The target is a DUF7660 domain-containing protein from Nostocales: MKNIFTGDELVEYARTINSKEEFEHFLKCLIQDYKENKNEWENADLSLYLDGLAKFTVDMSGYYSNLNEDINVNDITWRIVAEMLLAASVYGN

The starting binder is a nanobody, numbered sequentially along its chain: QVQLQESGGGLVQAGGSLRLSCAASGSNFIRYAMGWYRQAPGKQRELVAVIKDERTDYADSVKGRFTISRDNAKNTVYLQMDSLRPEDTAVYYCNAEHKSVSFLQYWGQGTQVTVSS

Structure prediction before any mutation:
């Protein structure tokens, strides 16, 4: 019932998820974030969102290397997918 | 997406001043918190100053000597460095961090500041 993460808390939560069940919860939180914080979603319609997702996917290898994380973007994890979906809300603008 | 270009570094005598500039391109500049970091040889990169909206914050070691500011019309952030000390010697990096998706960050190439005694 509780623990719907939005805003900064959602960003932090995405970094920690490592299961299908946590990713399911992340998606519920992402839906709520869109409803509550739509002004923060630079890519607020489907076409813009998909374009943002595509652009971030092209760039993401360089992105994770800037964070000094030993992450191989070709080994997809629940965390990586969640972070791609968050980045899509603003990326490319 | 965001490209950052620092300028204004150089060699200066202790007690002197420098002003660093960081020009940003390719993005919604107002959506980013801007910051300055520095890294001395053999040390980890450390935060110097950050500006988010109208709020500024500084490392204790630079409070009262350094001032961060931004000009949103010019997509530029500045670091005014006064009363420079030899321990301020470092490579200074500009950073942009997205205000709503904080893992989206960009870094400039760095500019060397050397303070001689």

Every structure here is modeled, and every statement about binding is a prediction drawn from those models rather than a measurement.

Trial 1. What do the CDR3 swaps H98F, S102N and F103Y do to the starting binder?

Result: The variant is expected to be a much weaker binder. Beforehand, His98 hydrogen-bonds to target Glu42 and touches Val90, while binder Phe103 lies against target Val11, Tyr63, Glu83, Leu86 and Ala87. Phenylalanine cannot supply that hydrogen bond, and tyrosine adds a hydroxyl to a largely nonpolar site. Either could hurt, but the variant cannot be placed reliably on the target. The starting binder remains the parent sequence.

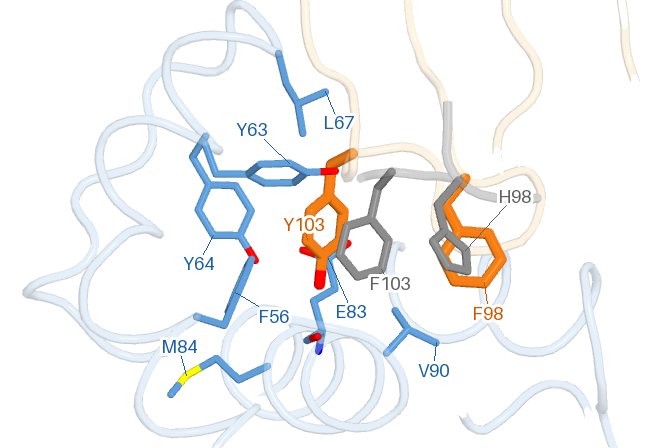
F103Y and H98F, with the variant laid onto the earlier pose, showing old side chains in gray, new ones in orange and target residues, including Tyr63, Glu83 and Val90, in blue. Dashes in these pictures mark polar contacts in a single prediction; a bond that most other predictions lack is treated as absent in the text.

Trial 2. How does the binder fare with S27Y in CDR1 plus K99E and V101I in CDR3?

Result: It is expected to be a stronger binder. Ser27 only grazes target Asn93, whereas Tyr27 rests on target Tyr91 and Gly92 and hydrogen-bonds to the backbone of Val90 and Gly92. Ile101, a carbon larger than valine, keeps target Val90 and also reaches Leu86. Glu99 has no lasting contact. Elsewhere, binder Tyr106 meets target Tyr63 and the Trp107 backbone bonds to target Asn66, though binder Arg31 and Phe103 give up some contacts. All three swaps enter the parent sequence.

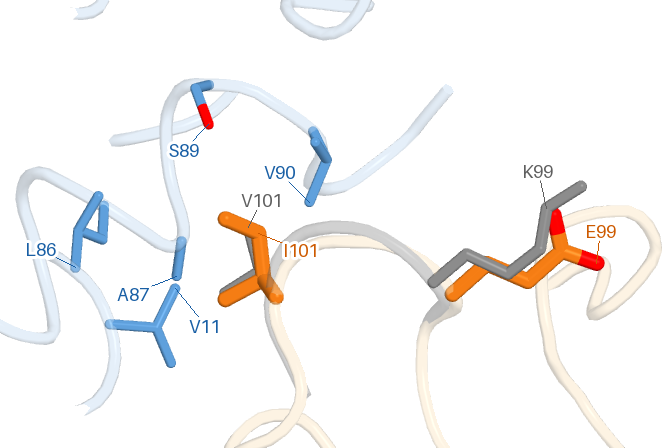
V101I and K99E, with target Val11, Leu86 and Val90.

Trial 3. What follows from I101K, F103Y and Q105N, all in CDR3?

Result: A far weaker binder is expected. In the parent sequence, Ile101 covers target Leu86 and Val90, Phe103 also leans on Leu86, and Gln105 touches target Leu67. Adding a charge and a hydroxyl near these greasy side chains is probably unfavorable, although the model gives no dependable arrangement in which to check.

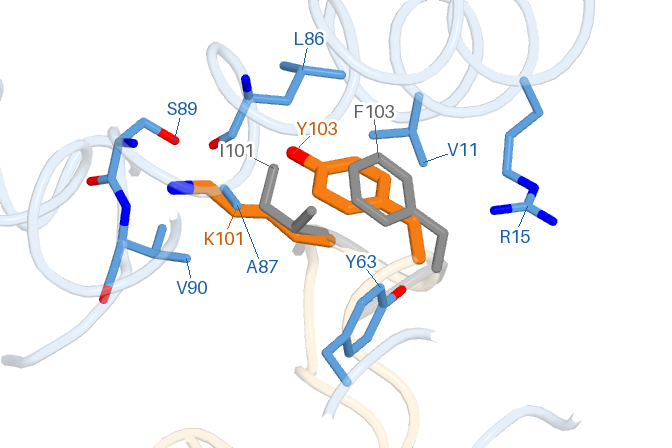
F103Y and I101K, with the variant laid onto the earlier pose beside target Val11, Arg15, Leu86 and Val90.

Trial 4. What happens with one swap in each loop: I30R, K52E and S100R?

Result: This design is expected to be a stronger binder. Ser100 barely reaches the target, but the long, positive Arg100 forms a salt bridge with target Asp33 and lies along Glu40. Binder positions 30 and 52 make no steady contact before or after, so Arg100 is the likeliest contributor, though it is not tested alone. All three are carried forward.

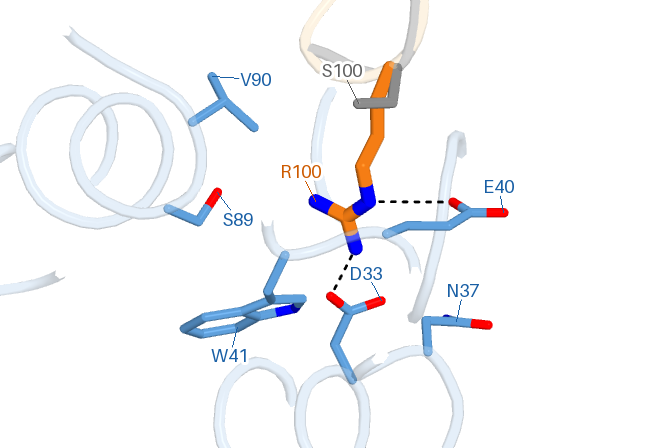
S100R, with target Asp33, Asn37 and Glu40.

Trial 5. How do Y27H, S102D and Y106F compare with the parent sequence?

Result: Together they are expected to make a much weaker binder. Tyr27, here hydrogen-bonded to target Asp59 and resting on Tyr91 and Gly92, gives way to a histidine that merely brushes target Asn93. Phe106 keeps target Tyr63. Asp102 gains a salt bridge to target Arg15, but its neighbor Phe103 loses target Val11 and Arg15 and its backbone bond to Tyr63. The new charge pair apparently cannot repay the lost packing, and the swaps are dropped.

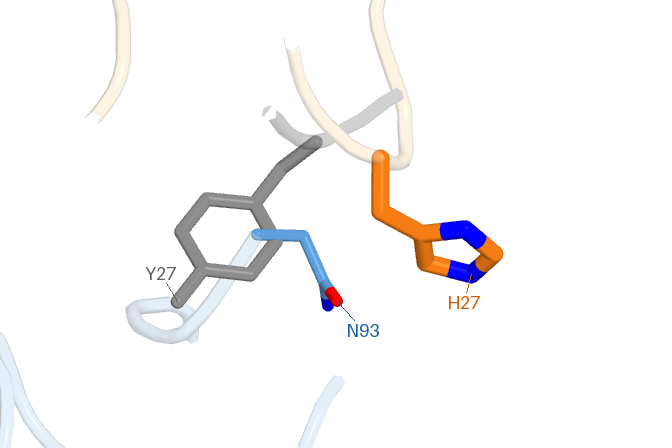
Y27H near target Asn93, with the old binder laid onto the new pose.

Trial 6. What is the effect of Y27W, N28S and R100L?

Result: The expectation is a far weaker binder. Despite its larger ring, Trp27 does not inherit the tyrosine's contacts and only skims target Tyr63. Leu100 still touches target Glu40 but has no charge to pair with Asp33. Ser28, like the asparagine it replaces, hardly meets target Asn93. The parent sequence stands.

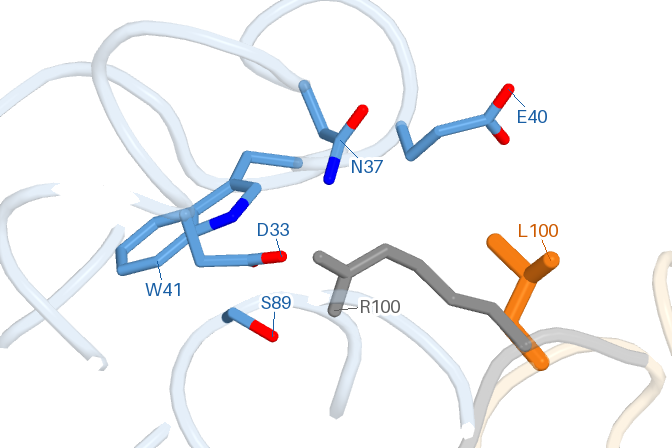
R100L, with target Asp33, Glu40 and Trp41.

Trial 7. Where do N28S in CDR1 and E97R in CDR3 lead?

Result: The pair is expected to give a stronger binder. Ser28 now makes a backbone-to-backbone hydrogen bond with target Asn93, perhaps because a smaller side chain lets the loop settle differently. Binder Tyr27 loses its bond to target Asp59, which binder Gln1 now touches. Position 97 has no stable target contact with either charge, so the contacts do not explain its role. Both swaps join the parent sequence.

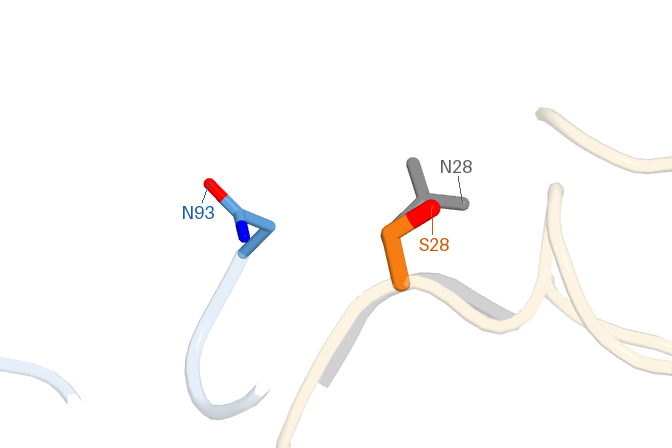
N28S beside target Asn93.

Trial 8. What comes of Y27I, S28A and F103L?

Result: This variant is expected to be a much weaker binder. Ile27 gives up the tyrosine's packing against target Lys55, Tyr91 and Gly92, and Ala28 loses the backbone bond to target Asn93. Leu103 leaves the phenylalanine's site at target Val11, Arg15, Glu83 and Leu86 for Phe56, Tyr63, Tyr64 and Leu67. Binder Arg31 gains salt bridges to target Glu40 and Glu42, seemingly too little compensation. None of the swaps is kept.

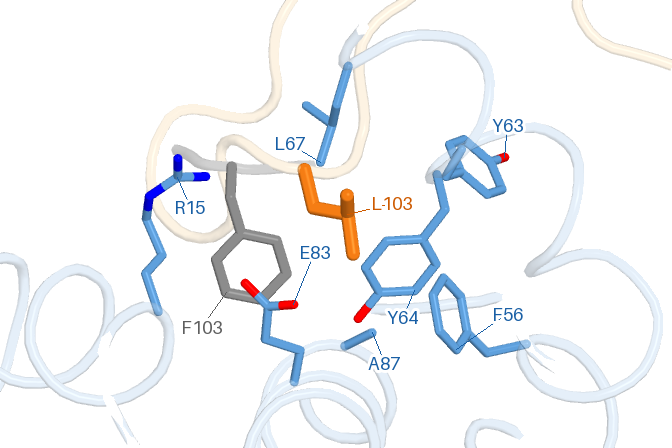
F103L, with target Arg15, Phe56, Tyr63 and Leu67.

Trial 9. How does the design respond to R31H, S102D and Y106H?

Result: It is expected to be a far weaker binder. His31 retains contact with target Glu42, and His106 adds a hydrogen bond to target Tyr63. Asp102 again pairs with target Arg15, but also sits near the like charge of Glu12. As in trial 5, binder Phe103 loses Arg15 and its backbone bond to Tyr63, suggesting that an acid next door may disturb it. The parent sequence is unchanged.

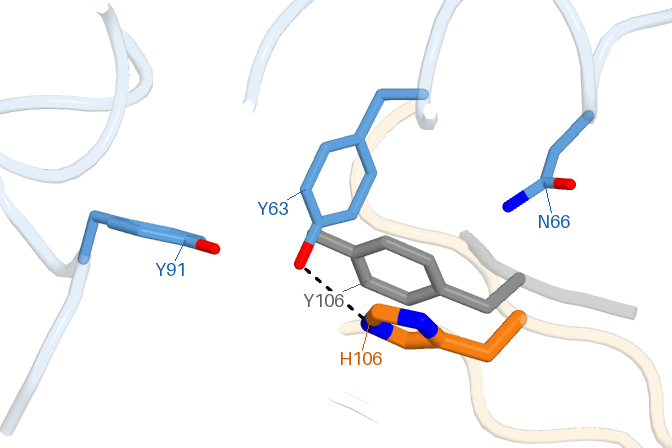
Y106H, with target Tyr63, Asn66 and Tyr91.

Trial 10. What about Y27W and R31P in CDR1, with R100Y in CDR3?

Result: A much weaker binder is expected, so the swaps are set aside. Tyr100 hydrogen-bonds to target Asp33 and Asn37 and touches Gly7 and Glu40, but the salt bridge is gone. Trp27 finds no steady partner. Pro31 still meets target Glu42, though proline may constrain the loop.

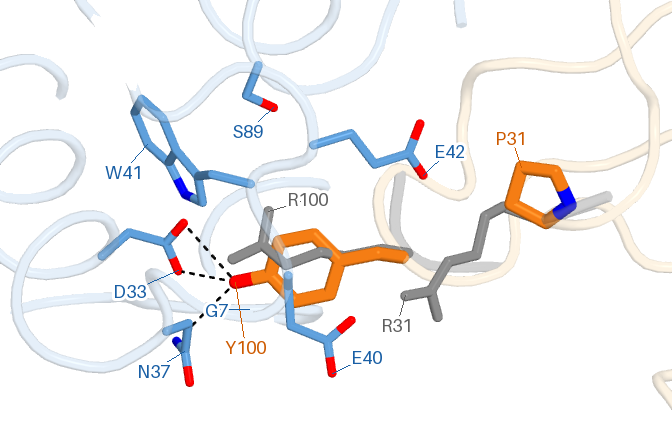
R100Y and R31P, with target Asp33, Asn37, Glu40 and Glu42.

Trial 11. What do S28N and Y106K change?

Result: They are expected to produce a far weaker binder. Asn28 trades the backbone bond with target Asn93 for a hydrogen bond to Glu42. Lys106 still lies against target Tyr63, but a flexible, charged chain may be a poor substitute for a ring there. Binder Tyr27 also loses target Lys55, and binder Phe103 loses target Val11 and Arg15. Neither swap is retained.

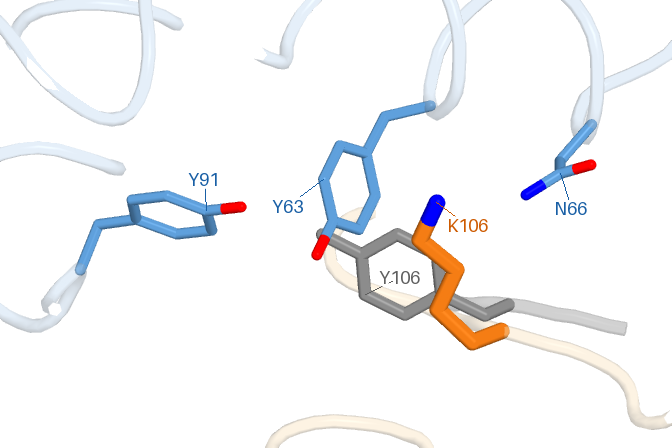
Y106K, with target Tyr63, Asn66 and Tyr91.

Trial 12. How does CDR3 take H98W and L104I?

Result: The design is expected to be a much weaker binder, and the parent sequence stays. His98 normally links target Glu42 and Val90, while Leu104 contacts target Tyr63 and Tyr91. Tryptophan is bulkier and isoleucine branches closer to the backbone, so crowding is plausible, but the modeled complex is too uncertain to show new contacts.

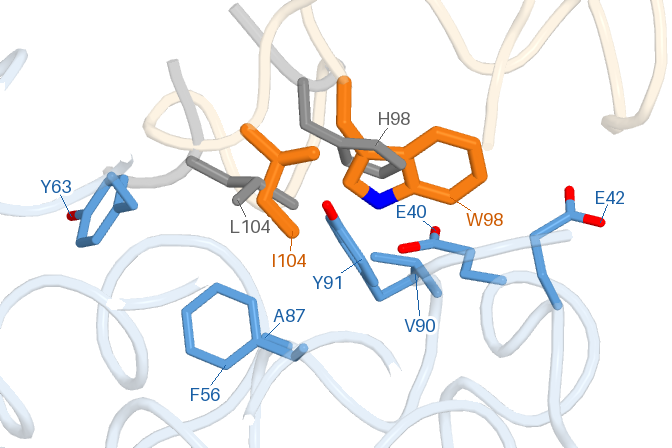
L104I and H98W, with target Glu42, Tyr63, Val90 and Tyr91.

Trial 13. What happens when S28R is paired with I101L?

Result: The prediction is a far weaker binder. Arg28 forms a salt bridge with target Glu42 and hydrogen-bonds to Asn43 and the Val90 backbone, while Leu101 preserves contact with target Leu86 and Val90. However, the bond to target Asn93 disappears and binder Tyr27 comes away from target Lys55, Tyr91 and Gly92. Arginine may win its contacts at its neighbor's expense. Both swaps are discarded.

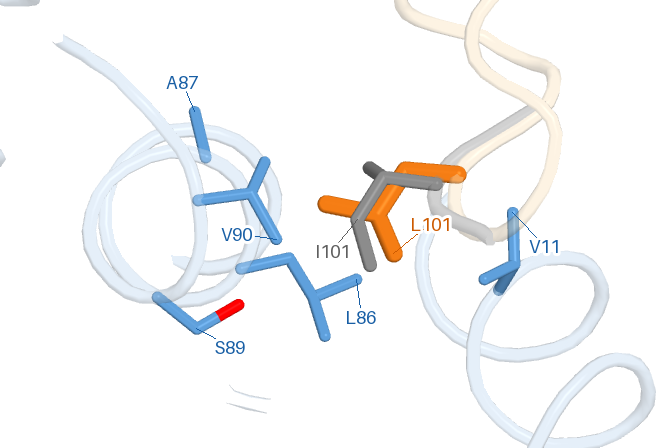
I101L, with target Val11, Leu86 and Val90.

Trial 14. How do the CDR3 swaps F103L, Q105T and Y106I perform?

Result: This one is expected to be a weaker binder. Leu103 again moves toward target Phe56, Tyr63, Tyr64 and Leu67, keeping Glu83 but leaving Val11, Arg15 and Leu86. Thr105 exchanges contact with target Leu67 for a backbone bond to Asn66, while binder Trp107 loses its own. Ile106 stays on target Tyr63. The drop is smaller than in trial 8, possibly because CDR1 is unedited, but the parent sequence holds.

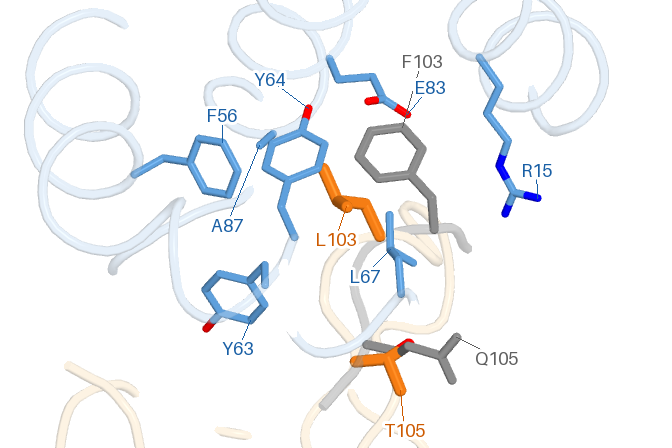
F103L and Q105T, with target Phe56, Tyr63, Leu67 and Glu83.

Trial 15. What results from Y27P, I101Q and Y106V?

Result: The variant is expected to be a much weaker binder and is not kept. Pro27 touches target Gly92 and Asn93 but misses Lys55 and Tyr91, and binder Ser28 loses its backbone bond to Asn93. Gln101 and Val106 keep their predecessors' partners, although a polar amide probably suits target Leu86 and Val90 less well than isoleucine does.

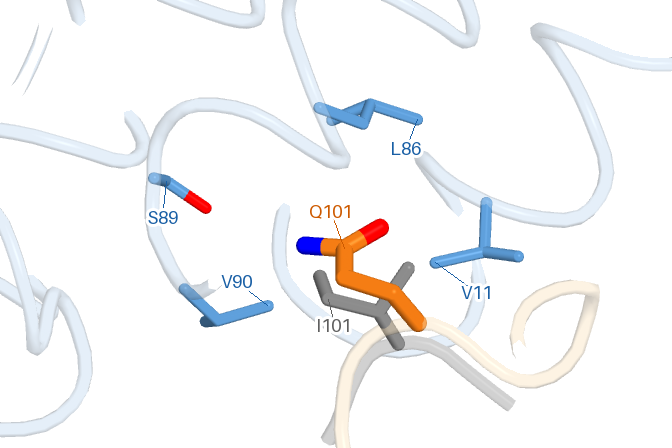
I101Q, with target Val11, Leu86 and Val90.

Trial 16. Where do H98D, R100L and F103V leave the design?

Result: It is expected to be a far weaker binder. Asp98 puts an acid where histidine bonds to the acidic target Glu42, Leu100 removes the partner of target Asp33, and Val103 is much smaller than the ring it replaces. These reasons are inferred from the parent sequence, which is retained, since no trustworthy placement emerges for the variant.

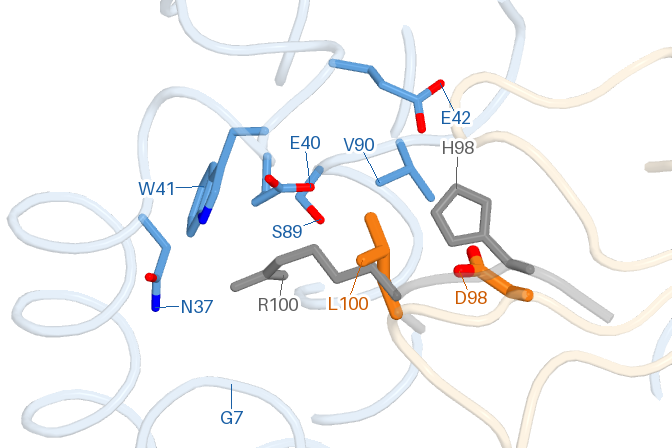
R100L and H98D, with the variant laid onto the earlier pose near target Glu40, Glu42 and Val90.

Trial 17. What is the effect of R31T in CDR1 with L104V in CDR3?

Result: A much weaker binder is expected. Thr31 stays against target Glu42 and adds a hydrogen bond to it. The shorter Val104 keeps target Tyr91 but exchanges Tyr63 for Ala87 and Val90, while binder Tyr27 loses target Lys55 and Tyr91. This suggests a shift across the interface, which cannot be assigned to either swap alone. Neither is carried forward.

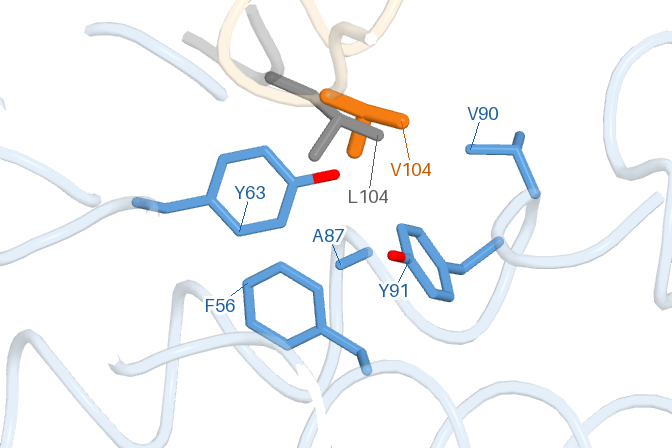
L104V, with target Tyr63, Ala87, Val90 and Tyr91.

Trial 18. What if Y27S, R100S and I101V restore three starting residues?

Result: The design is expected to be a weaker binder. Val101 still reaches target Leu86 and Val90, but both serines make only glancing contact. Losing the packing of Tyr27 and the salt bridge of Arg100 is the likely cost, in line with trials 2 and 4. The parent sequence is kept.

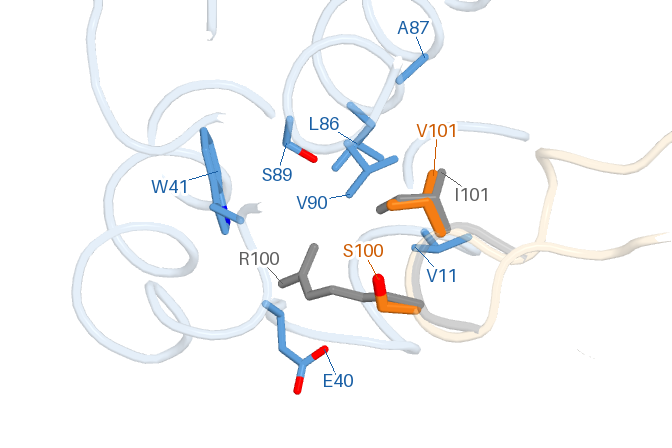
R100S and I101V, with target Glu40, Leu86 and Val90.

The best design overall comes from trial 7 and carries S27Y, N28S, I30R, K52E, E97R, K99E, S100R and V101I. It is expected to be a much stronger binder than the starting nanobody.

Its sequence is: QVQLQESGGGLVQAGGSLRLSCAASGYSFRRYAMGWYRQAPGKQRELVAVIEDERTDYADSVKGRFTISRDNAKNTVYLQMDSLRPEDTAVYYCNARHERISFLQYWGQGTQVTVSS

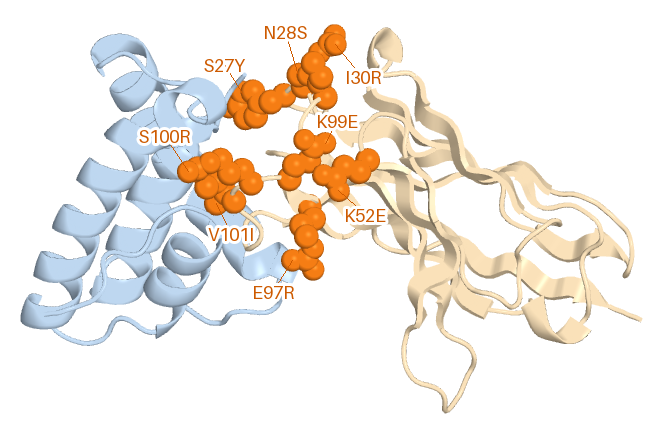
The whole final complex, with the target pale blue, the binder pale orange and side chains that differ from the start as orange spheres.

Against this target, the predictions favor a CDR3 with a nonpolar center: Ile101 on target Leu86 and Val90, Phe103 among target Val11, Arg15, Glu83 and Leu86, Leu104 on target Tyr63 and Tyr91, and Tyr106 on target Tyr63. Facing the target's acids, they favor a compact hydrogen-bonding His98 for Glu42 and a long, positive Arg100 for Asp33. In CDR1, they favor Tyr27 across target Lys55, Tyr91 and Gly92, followed by a small Ser28 whose backbone can meet target Asn93.

They disfavor designs that replace binder Tyr27, His98 or Phe103, even with other aromatic residues, as well as those with a polar residue at 101, an aspartate at 102 or a beta-branched residue at 104. Because the swaps always come in groups, these preferences are inferences. A new salt bridge or hydrogen bond tends not to improve predicted binding when the packing of Tyr27 or Phe103 is lost along with it.